Side-chain changes in a nanobody directed at a DUF2188 domain-containing protein

The target was a DUF2188 domain-containing protein from Halieaceae.

Target sequence: MTDVYVVRNQLGHYWGKGKAWADGSDPRSVARFRHEDEAVNTLFELSSRDIELRGEVLAVTLSERGEPQVTPSDHPLPQEPEEDDEDAAAASGEDALSS

Starting nanobody, numbered sequentially along the chain: QVQLQESGGGLVQAGGSLRLSCAASGNTSSAYRWGWYRQAPGKEREFVASIKSDGSIEYADSVKGRFTISRDNAKNTVYLQMNSLKPEDTAVYYCAVIFEFPTPNPGYRLYWGQGTQVTVSS

The two are predicted to dock like this:
């Protein structure tokens, strides 16, 4: 049993362990669910707060290191509103994610 | 693509009843879970009822005993029977369905309807 479930939105971003969307470039940041019902419930909960969300639940396999094998998105994450700046910094999104 | 069409909304006096329908059409697949949600002005969309492919049913506490969800698999249609309606049930009611797509990329996709207005006057 090596499949887990992840939640992906219309931009190809994945729901992350930090309760924010991640672009999938670091699989450690992606929330994973053992059971599809958990992931489906999460998708509905997210959709109740974001009417524009077009999401899906995907079954993915774990890598040899135990991380979900996801495809990183081409779309950039939204810039963090907390400290707007002219460039770049928000794009690094290097959150402390493992839990 | 999948399209959902809700019907059966309208204006009704408190204590009355309405029956909502939601039919899925287009490139449909195996329905994993049907749901009804509602959104009142100025509020977030909230869960009302769901029915899964195995027949299990869930209701929000605010509607238990008054609303009944059911489905007709042959028609790709889900229903919500709403009895003993109260003014606080006034909202736009949305149908949702999750279809299971087994191959080539297995997964579950969520589709929403456009909503139908239910107005309960006191």
């Amino acid at each position: 049993m090596t499949d887990v479930y992840v939640v992906r939105n219309q931009l190809g971003h994945y729901w992350g362990k930090g309760k924010a969307w991640a672009d999938g470039s670091d699989p450690r940041s992606v929330a994973r669910f053992r059971h599809e019902d958990e992931a489906v419930n999460t998708l509905f909960e997210l959709s109740s707060r974001d009417i524009e969300l077009r999401g899906e639940v995907l079954a993915v396999t774990l890598s040899e290191r135990g991380e979900p094998q996801v495809t990183p998105s081409d779309h950039p994450l939204p810039q963090e509103p907390e400290e707007d700046d002219e460039d770049a910094a928000a794009a690094s999104g290097e959150d402390a994610l493992s839990s | 693509q999948v399209q959902l069409q809700e019907s059966g909304g309208g204006l009704v006096q408190a204590g009355g009843s309405l029956r909502l329908s939601c039919a899925a059409s287009g490139n449909t697949s195996s329905a994993y879970r049907w749901g009804w949600y509602r959104q009142a002005p100025g509020k977030e969309r909230e869960f009302v009822a769901s029915i899964k492919s195995d027949g299990s049913i869930e209701y929000a506490d605010s509607v238990k005993g008054r609303f009944t969800i059911s489905r007709d698999n042959a028609k790709n249609t889900v229903y919500l029977q709403m009895n003993s309606l109260k003014p606080e049930d006034t909202a736009v009611y949305y149908c949702a369905v999750i279809f299971e797509f087994p191959t080539p990329n297995p997964g579950y996709r969520l589709y929403w309807g456009q909503g139908t207005q239910v107005t309960v006057s006191s």

Every structure and binding effect described here is a computational prediction rather than a measurement.

The first mutant combined Y32R and R33I in CDR1 with I98G in CDR3. In the starting design, which served as the baseline, Y32 hydrogen-bonded to target D37, R33 hydrogen-bonded to target N41, and both R33 and I98 lay against target V40 and F44. With these changes in the binder, predicted affinity fell sharply. No reliable pose emerged, and the baseline was kept. Glycine in place of I98 may have left that hydrophobic helix face poorly covered.

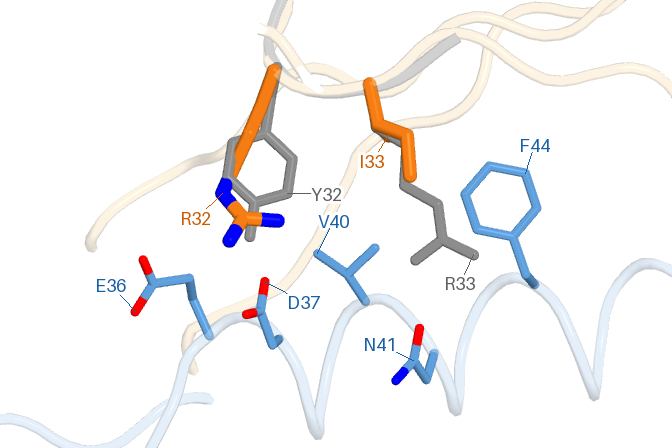
R33I and Y32R laid onto the earlier pose near target D37, V40, N41 and F44, with old side chains gray, new ones orange and target residues blue. In every panel, a dashed line is a polar contact in that particular model; the text counts only contacts that most of the models share.

R33E was next joined by the CDR3 changes G107D and Y108V. G107 had only grazed target V57, whereas Y108 rested on target E36 and V57 and made a backbone hydrogen bond with V57. This variant's predicted grip was far looser than before. Its placement was uncertain, but two added carboxylates plausibly suited an already acidic surface poorly.

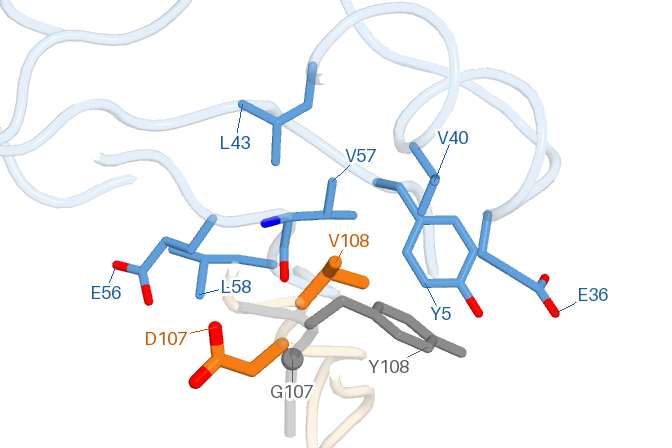
Y108V and G107D laid onto the earlier pose near target E36, E56 and V57.

Another mutant carried R33S, P106M and Y108G, adding a change at a CDR3 proline that brushed target L58 and A59. Predicted binding was down relative to the baseline. The complex could not be modelled with confidence, although removing the side chain that covered target E36 and V57 may have contributed.

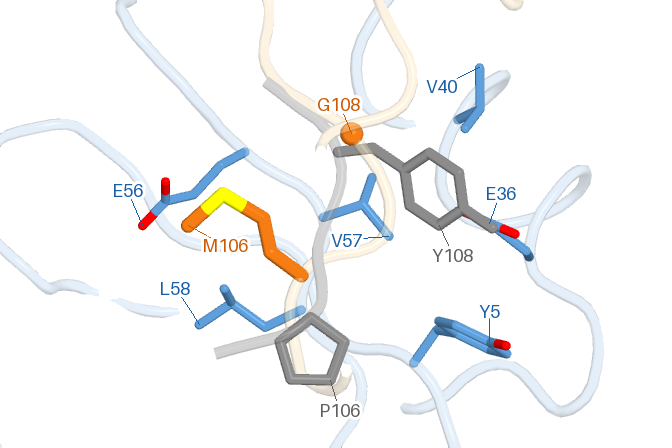
Y108G and P106M near target E36, V40 and V57.

Y32F, R33G and P106A altered the binder's hydrogen-bonding partners for target D37 and N41, along with the same proline. The mutant was expected to bind about as avidly as the baseline, which was retained. In a shifted pose, F32 lay on target D37 and V40, G33 scarcely reached F44, and A106 formed a backbone hydrogen bond with A59. Binder K52 lost its salt bridge to target D37, while I98 gained contact with target L43. Gains apparently offset losses, so R33 was not indispensable.

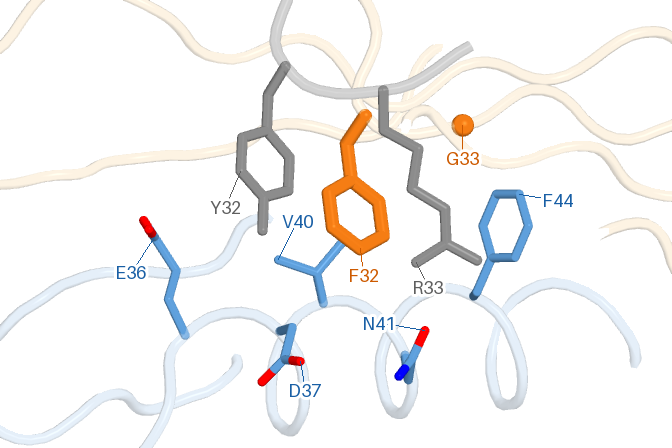
Y32F and R33G near target D37, V40, N41 and F44.

Y32F and R33S were then combined with A96G, at a CDR3 alanine that sat against target F44. When these were applied, the modelled association weakened greatly, and no dependable pose was found. Since similar CDR1 changes had just been tolerated, the lost methyl group at 96 was a possible cause, though it was not tested alone.

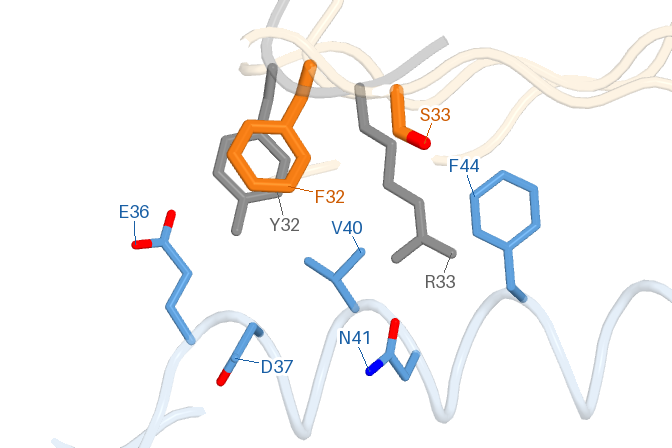
Y32F and R33S near target D37, V40, N41 and F44.

The next changes, Y32W, I98N and G107F, replaced the binder residues touching target D37, the V40 and F44 pair, and V57, respectively. Putting them into the binder lowered predicted affinity steeply and left the pose unresolved. A polar asparagine would be a poor match for V40 and F44, although the two bulky aromatics might also have interfered.

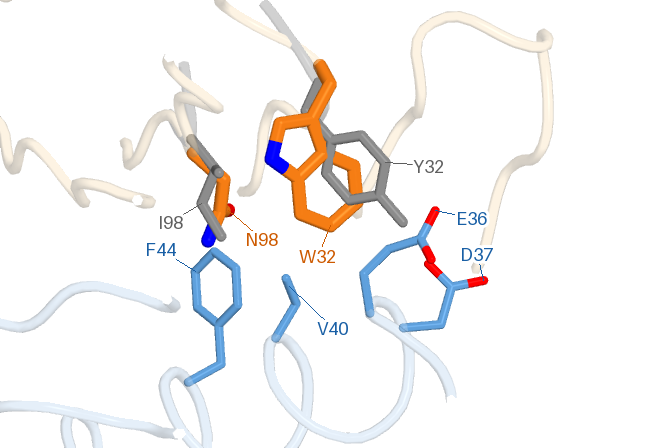
Y32W and I98N laid onto the earlier pose near target D37, V40 and F44.

Y32T and G107E were tested with R109M, which replaced the CDR3 arginine that formed a salt bridge with target E56. The computed grip was looser than the baseline's. No trustworthy pose was obtained, but removing a positive charge and adding a negative one near E56 may have turned attraction into repulsion.

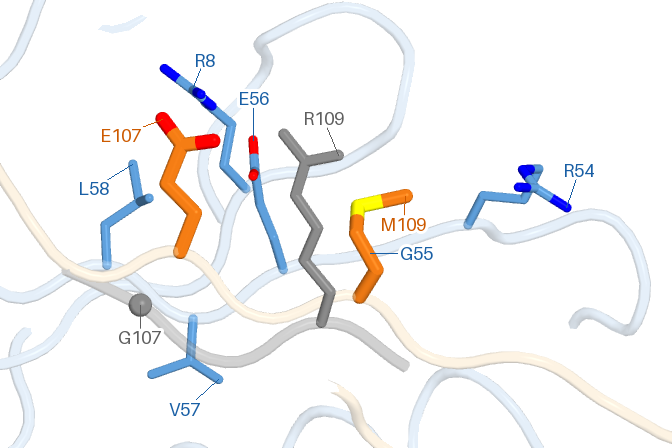
G107E and R109M near target G55, E56 and V57.

Y32H, R33Y and Y108L changed the binder's contacts with target D37, with V40, N41 and F44, and with E36 and V57. Predicted binding was essentially flat, and the baseline stayed. H32 hydrogen-bonded to target E36, Y33 still covered V40 and F44, and L108 preserved the tyrosine's contacts, including the backbone bond. The replacements seemed to do much the same work as the originals.

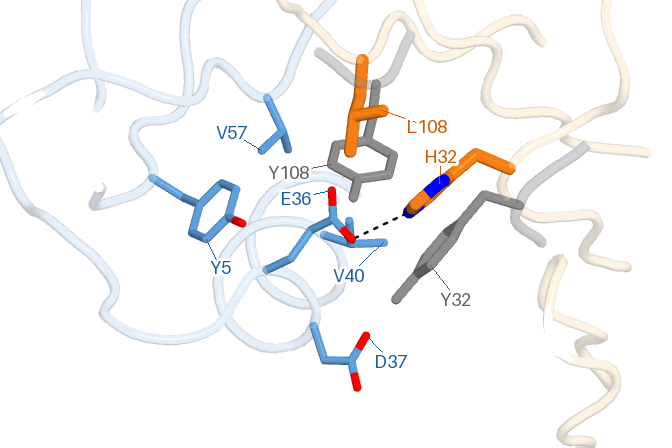
Y108L and Y32H near target E36, D37 and V57.

S56T in CDR2 was combined with P102G and G107V in CDR3. Neither S56 nor P102 had held a steady contact, and G107 met target V57 only lightly. The mutant was predicted to bind far more avidly and became the baseline. V107 now lay against target E56, while T56 and G102 still made no steady contact and framework R45 lost touch with target I51. The valine's packing or altered loop flexibility may have helped, but the contacts did not explain so large a gain.

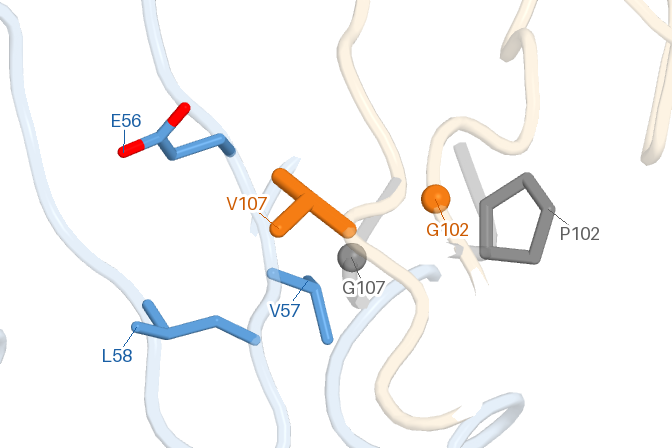
G107V and P102G near target E56, V57 and L58.

Y32R, N105F and P106S followed. In the new baseline, Y32 hydrogen-bonded to target E36 and leaned on E36 and V40, N105 in CDR3 had no regular partner, and P106 skimmed target V57 to A59. With these changes applied, the interaction was expected to weaken greatly. There was no reliable pose to interpret, but a positive charge at 32 was evidently no guarantee of predicted binding beside this acidic patch.

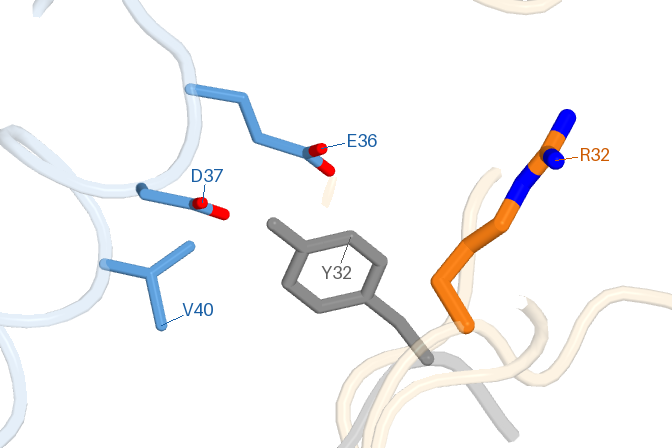
Y32R near target E36, D37 and V40.

The same positions, with the same prior contacts, were then changed by Y32D, N105T and P106K. Predicted affinity dropped far below the baseline's. D32 sat close to the like-charged target E36, T105 found no steady partner, and K106 only brushed target L58 and A59. Repulsion at 32 was a likely contributor, even though binder R33 gained salt bridges to target E36 and D37.

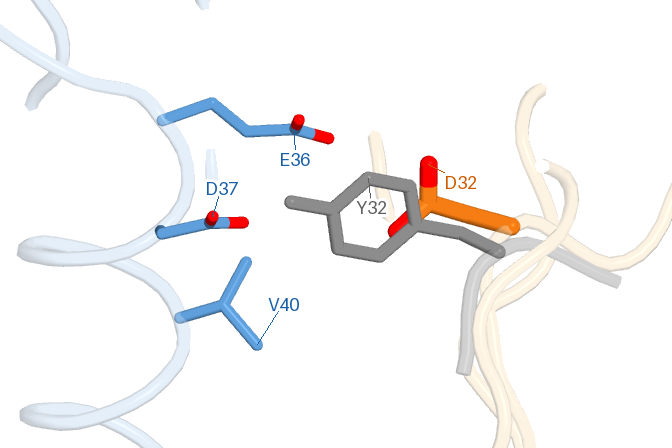
Y32D near target E36, D37 and V40.

The CDR2 changes K52W and D54Y were made together with the reversion V107G. K52 had formed a salt bridge with target D37, D54 had lacked a stable contact, and V107 had rested on target E56. The variant's predicted grip was tighter, and it became the baseline. W52 covered target D37 and V40, Y54 hydrogen-bonded to D37, and G107 grazed V57 and L58. Framework Y37 gained contacts with target E45 and S48, and CDR3 F101 with E56, although Y32 lost its bond to E36 and framework W112 left F44. The aromatic pair probably covered the helix more fully while keeping a polar partner for D37, and valine at 107 proved dispensable in this setting.

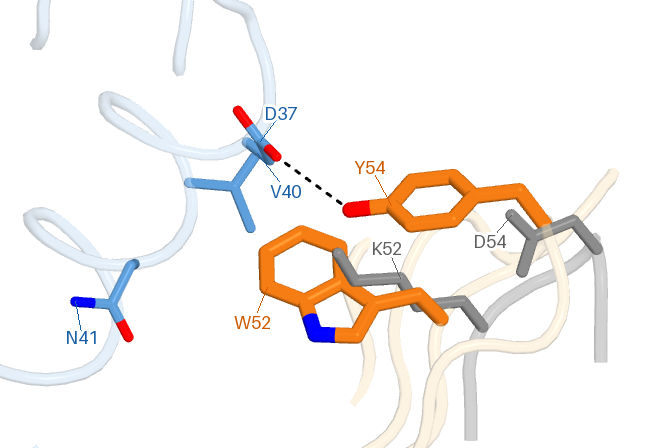
K52W and D54Y near target D37, V40 and N41.

Y32M, A96R and V97R replaced the tyrosine lying on target E36 and V40 and two CDR3 residues at target F44, which A96 touched firmly and V97 marginally. Predicted binding was sharply down against the baseline, with no credible pose. Two long, charged side chains probably fitted badly in the close quarters around that phenylalanine.

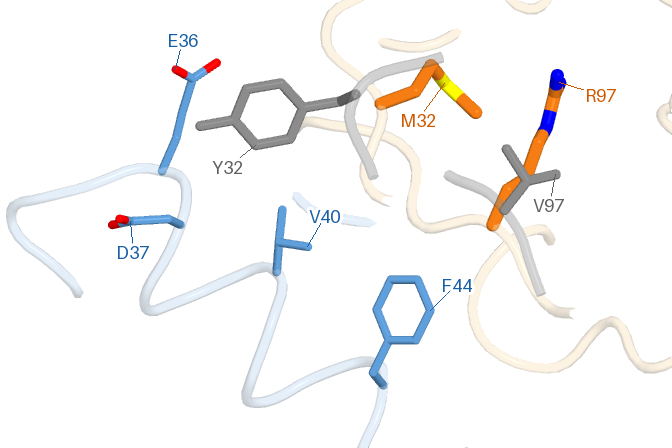
Y32M and V97R laid onto the earlier pose near target E36, V40 and F44.

F101W, Y108F and R109I were all in CDR3, where F101 lay on target E56, R109 paired with its charge, and Y108 held target E36 and V57. The mutant was expected to bind less avidly than the baseline. F108 kept the tyrosine's contacts and added target V40, but W101 had no lasting contact and I109 barely reached target G55 and E56. Losing both partners of E56 seemed the likeliest cost.

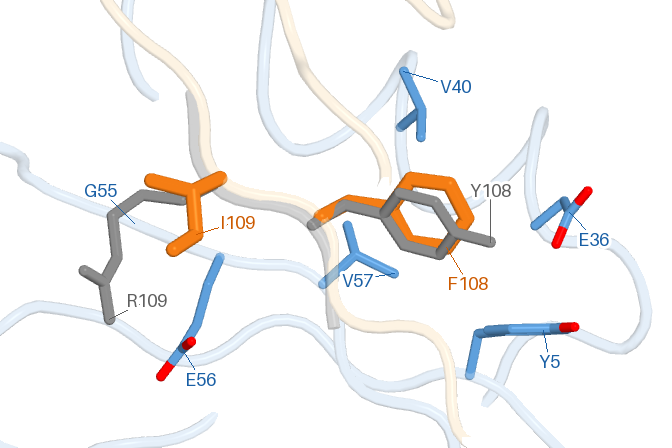
Y108F and R109I near target E36, E56 and V57.

G35N in CDR1, at a glycine just within reach of target F44, accompanied G107D and Y108M, at residues bordering target V57. When these were applied, the computed interaction weakened greatly. N35 pressed on F44, D107 approached the like-charged target E56, and M108 kept its backbone bond but no longer packed against V57. Binder E100 also came near target E36, while R33 and W52 lost target V40. Repulsion and poorer packing may both have counted.

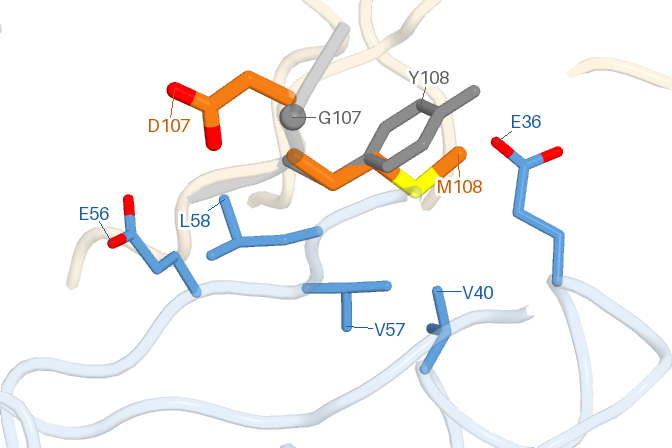
Y108M and G107D near target E36, E56 and V57.

W52F, Y54F and I98V each trimmed a contact residue: W52 had covered target D37 and V40, Y54 had hydrogen-bonded to D37, and I98 had spanned V40 and F44. Their introduction reduced predicted affinity by a large margin. Neither phenylalanine held a steady contact, V98 touched only F44, and binder R33 also lost V40. Chemically conservative as they were, the smaller side chains apparently lacked the reach, and F54 the hydroxyl, that this helix called for.

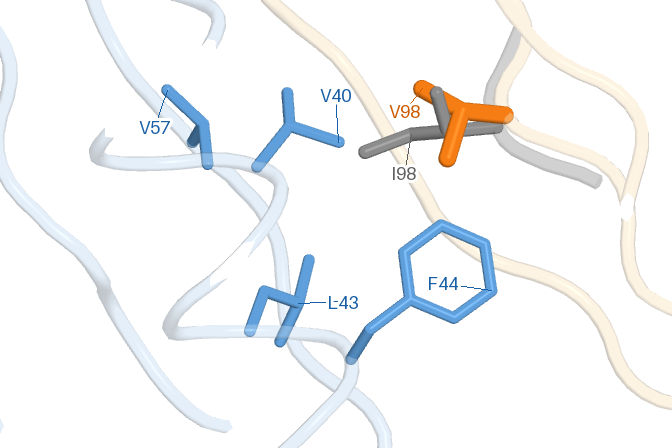
I98V near target V40, L43 and F44.

S30I, at a CDR1 serine with no consistent contact, was combined with R33L and Y108F, whose original residues lay on target V40 and F44 and on E36 and V57. The modelled grip was looser than the baseline's. I30 stayed unengaged, L33 retained only F44, and F108 again added V40. Hydrogen bonds from binder Y37, Y54 and W112 to target E45, D37 and S47 disappeared, suggesting that the binder sat less well along the helix.

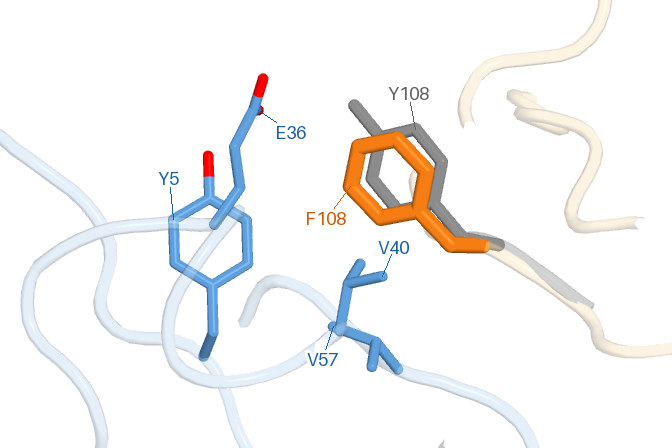
Y108F near target E36, V40 and V57.

Y32H was then paired with E100K and the reversion G102P. Y32 had rested on target E36 and V40, while the two CDR3 residues had no steady contacts. Predicted binding was up, and this mutant became the baseline. H32 hydrogen-bonded to target D37 and binder Y54 added packing there, although F101 left target E56 and P106 lost a backbone bond to target A59. K100 and P102 made no steady contacts. Better engagement of D37 and a more positive charge near the acidic surface may have helped, but no change was isolated.

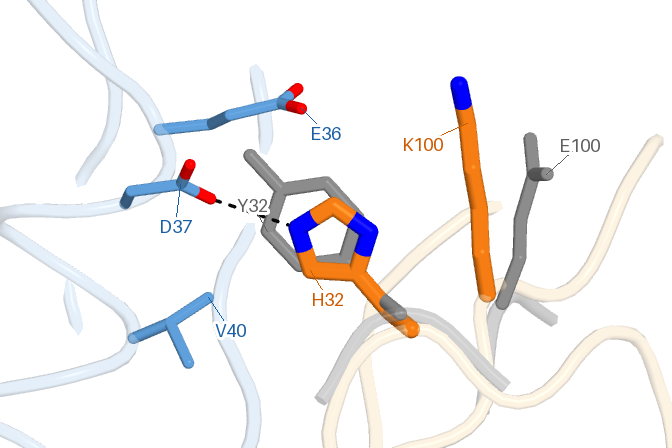
Y32H and E100K near target E36, D37 and V40.

W52L, G107L and Y108S replaced the tryptophan covering target D37, V40 and N41, the glycine skirting V57 and L58, and the tyrosine that lay on and hydrogen-bonded to both E36 and V57. The mutant was predicted to bind far less avidly than the baseline, and its pose was indeterminate. Removing two large aromatic contacts at once was the probable reason.

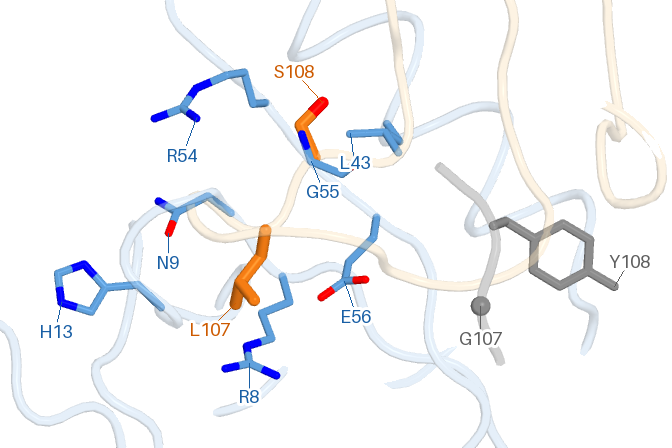
Y108S and G107L laid onto the earlier pose near target L43, G55 and E56.

The best design overall was therefore the baseline established by Y32H, E100K and G102P. It differed from the start by Y32H, K52W, D54Y, S56T and E100K, had a confidently modelled interface, and was predicted to bind far better.

Final sequence: QVQLQESGGGLVQAGGSLRLSCAASGNTSSAHRWGWYRQAPGKEREFVASIWSYGTIEYADSVKGRFTISRDNAKNTVYLQMNSLKPEDTAVYYCAVIFKFPTPNPGYRLYWGQGTQVTVSS

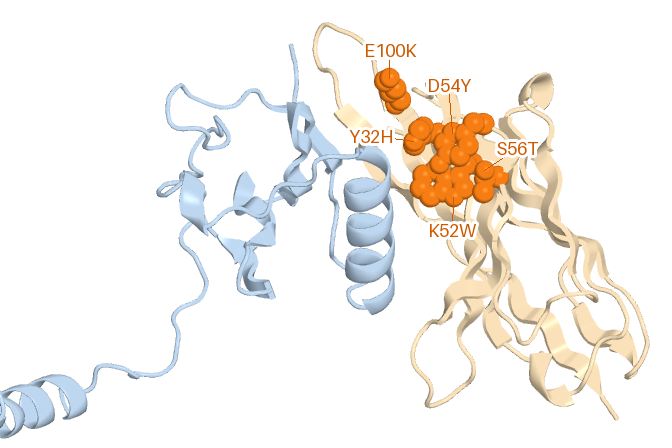
The final complex, with the target pale blue, the binder pale orange and side chains that differ from the start as orange spheres.

The predictions favored a binder that covered the target's hydrophobic helix face at V40, L43 and F44 with closely fitting nonpolar residues: a small alanine at 96, isoleucine at 98 and leucine at 110. Framework Y37, R45 and W112 extended the interface to target E45, S47 and S48. Around target D37, they favored a broad tryptophan at 52 and hydrogen-bonding rings at 32 and 54, while R33, which bonded to target N41, was more replaceable. Along the target strand, position 108 did best with a large side chain spanning E36 and V57 and a backbone bond to V57, beside a positive residue at 109 for E56.

The predictions disfavored mutants that put acidic residues at binder positions 32, 33 or 107, shrank 52 or 98, left a small side chain at 108, or crowded target F44 with long charged groups. Because every mutant carried several changes, these preferences remain inferences from combinations.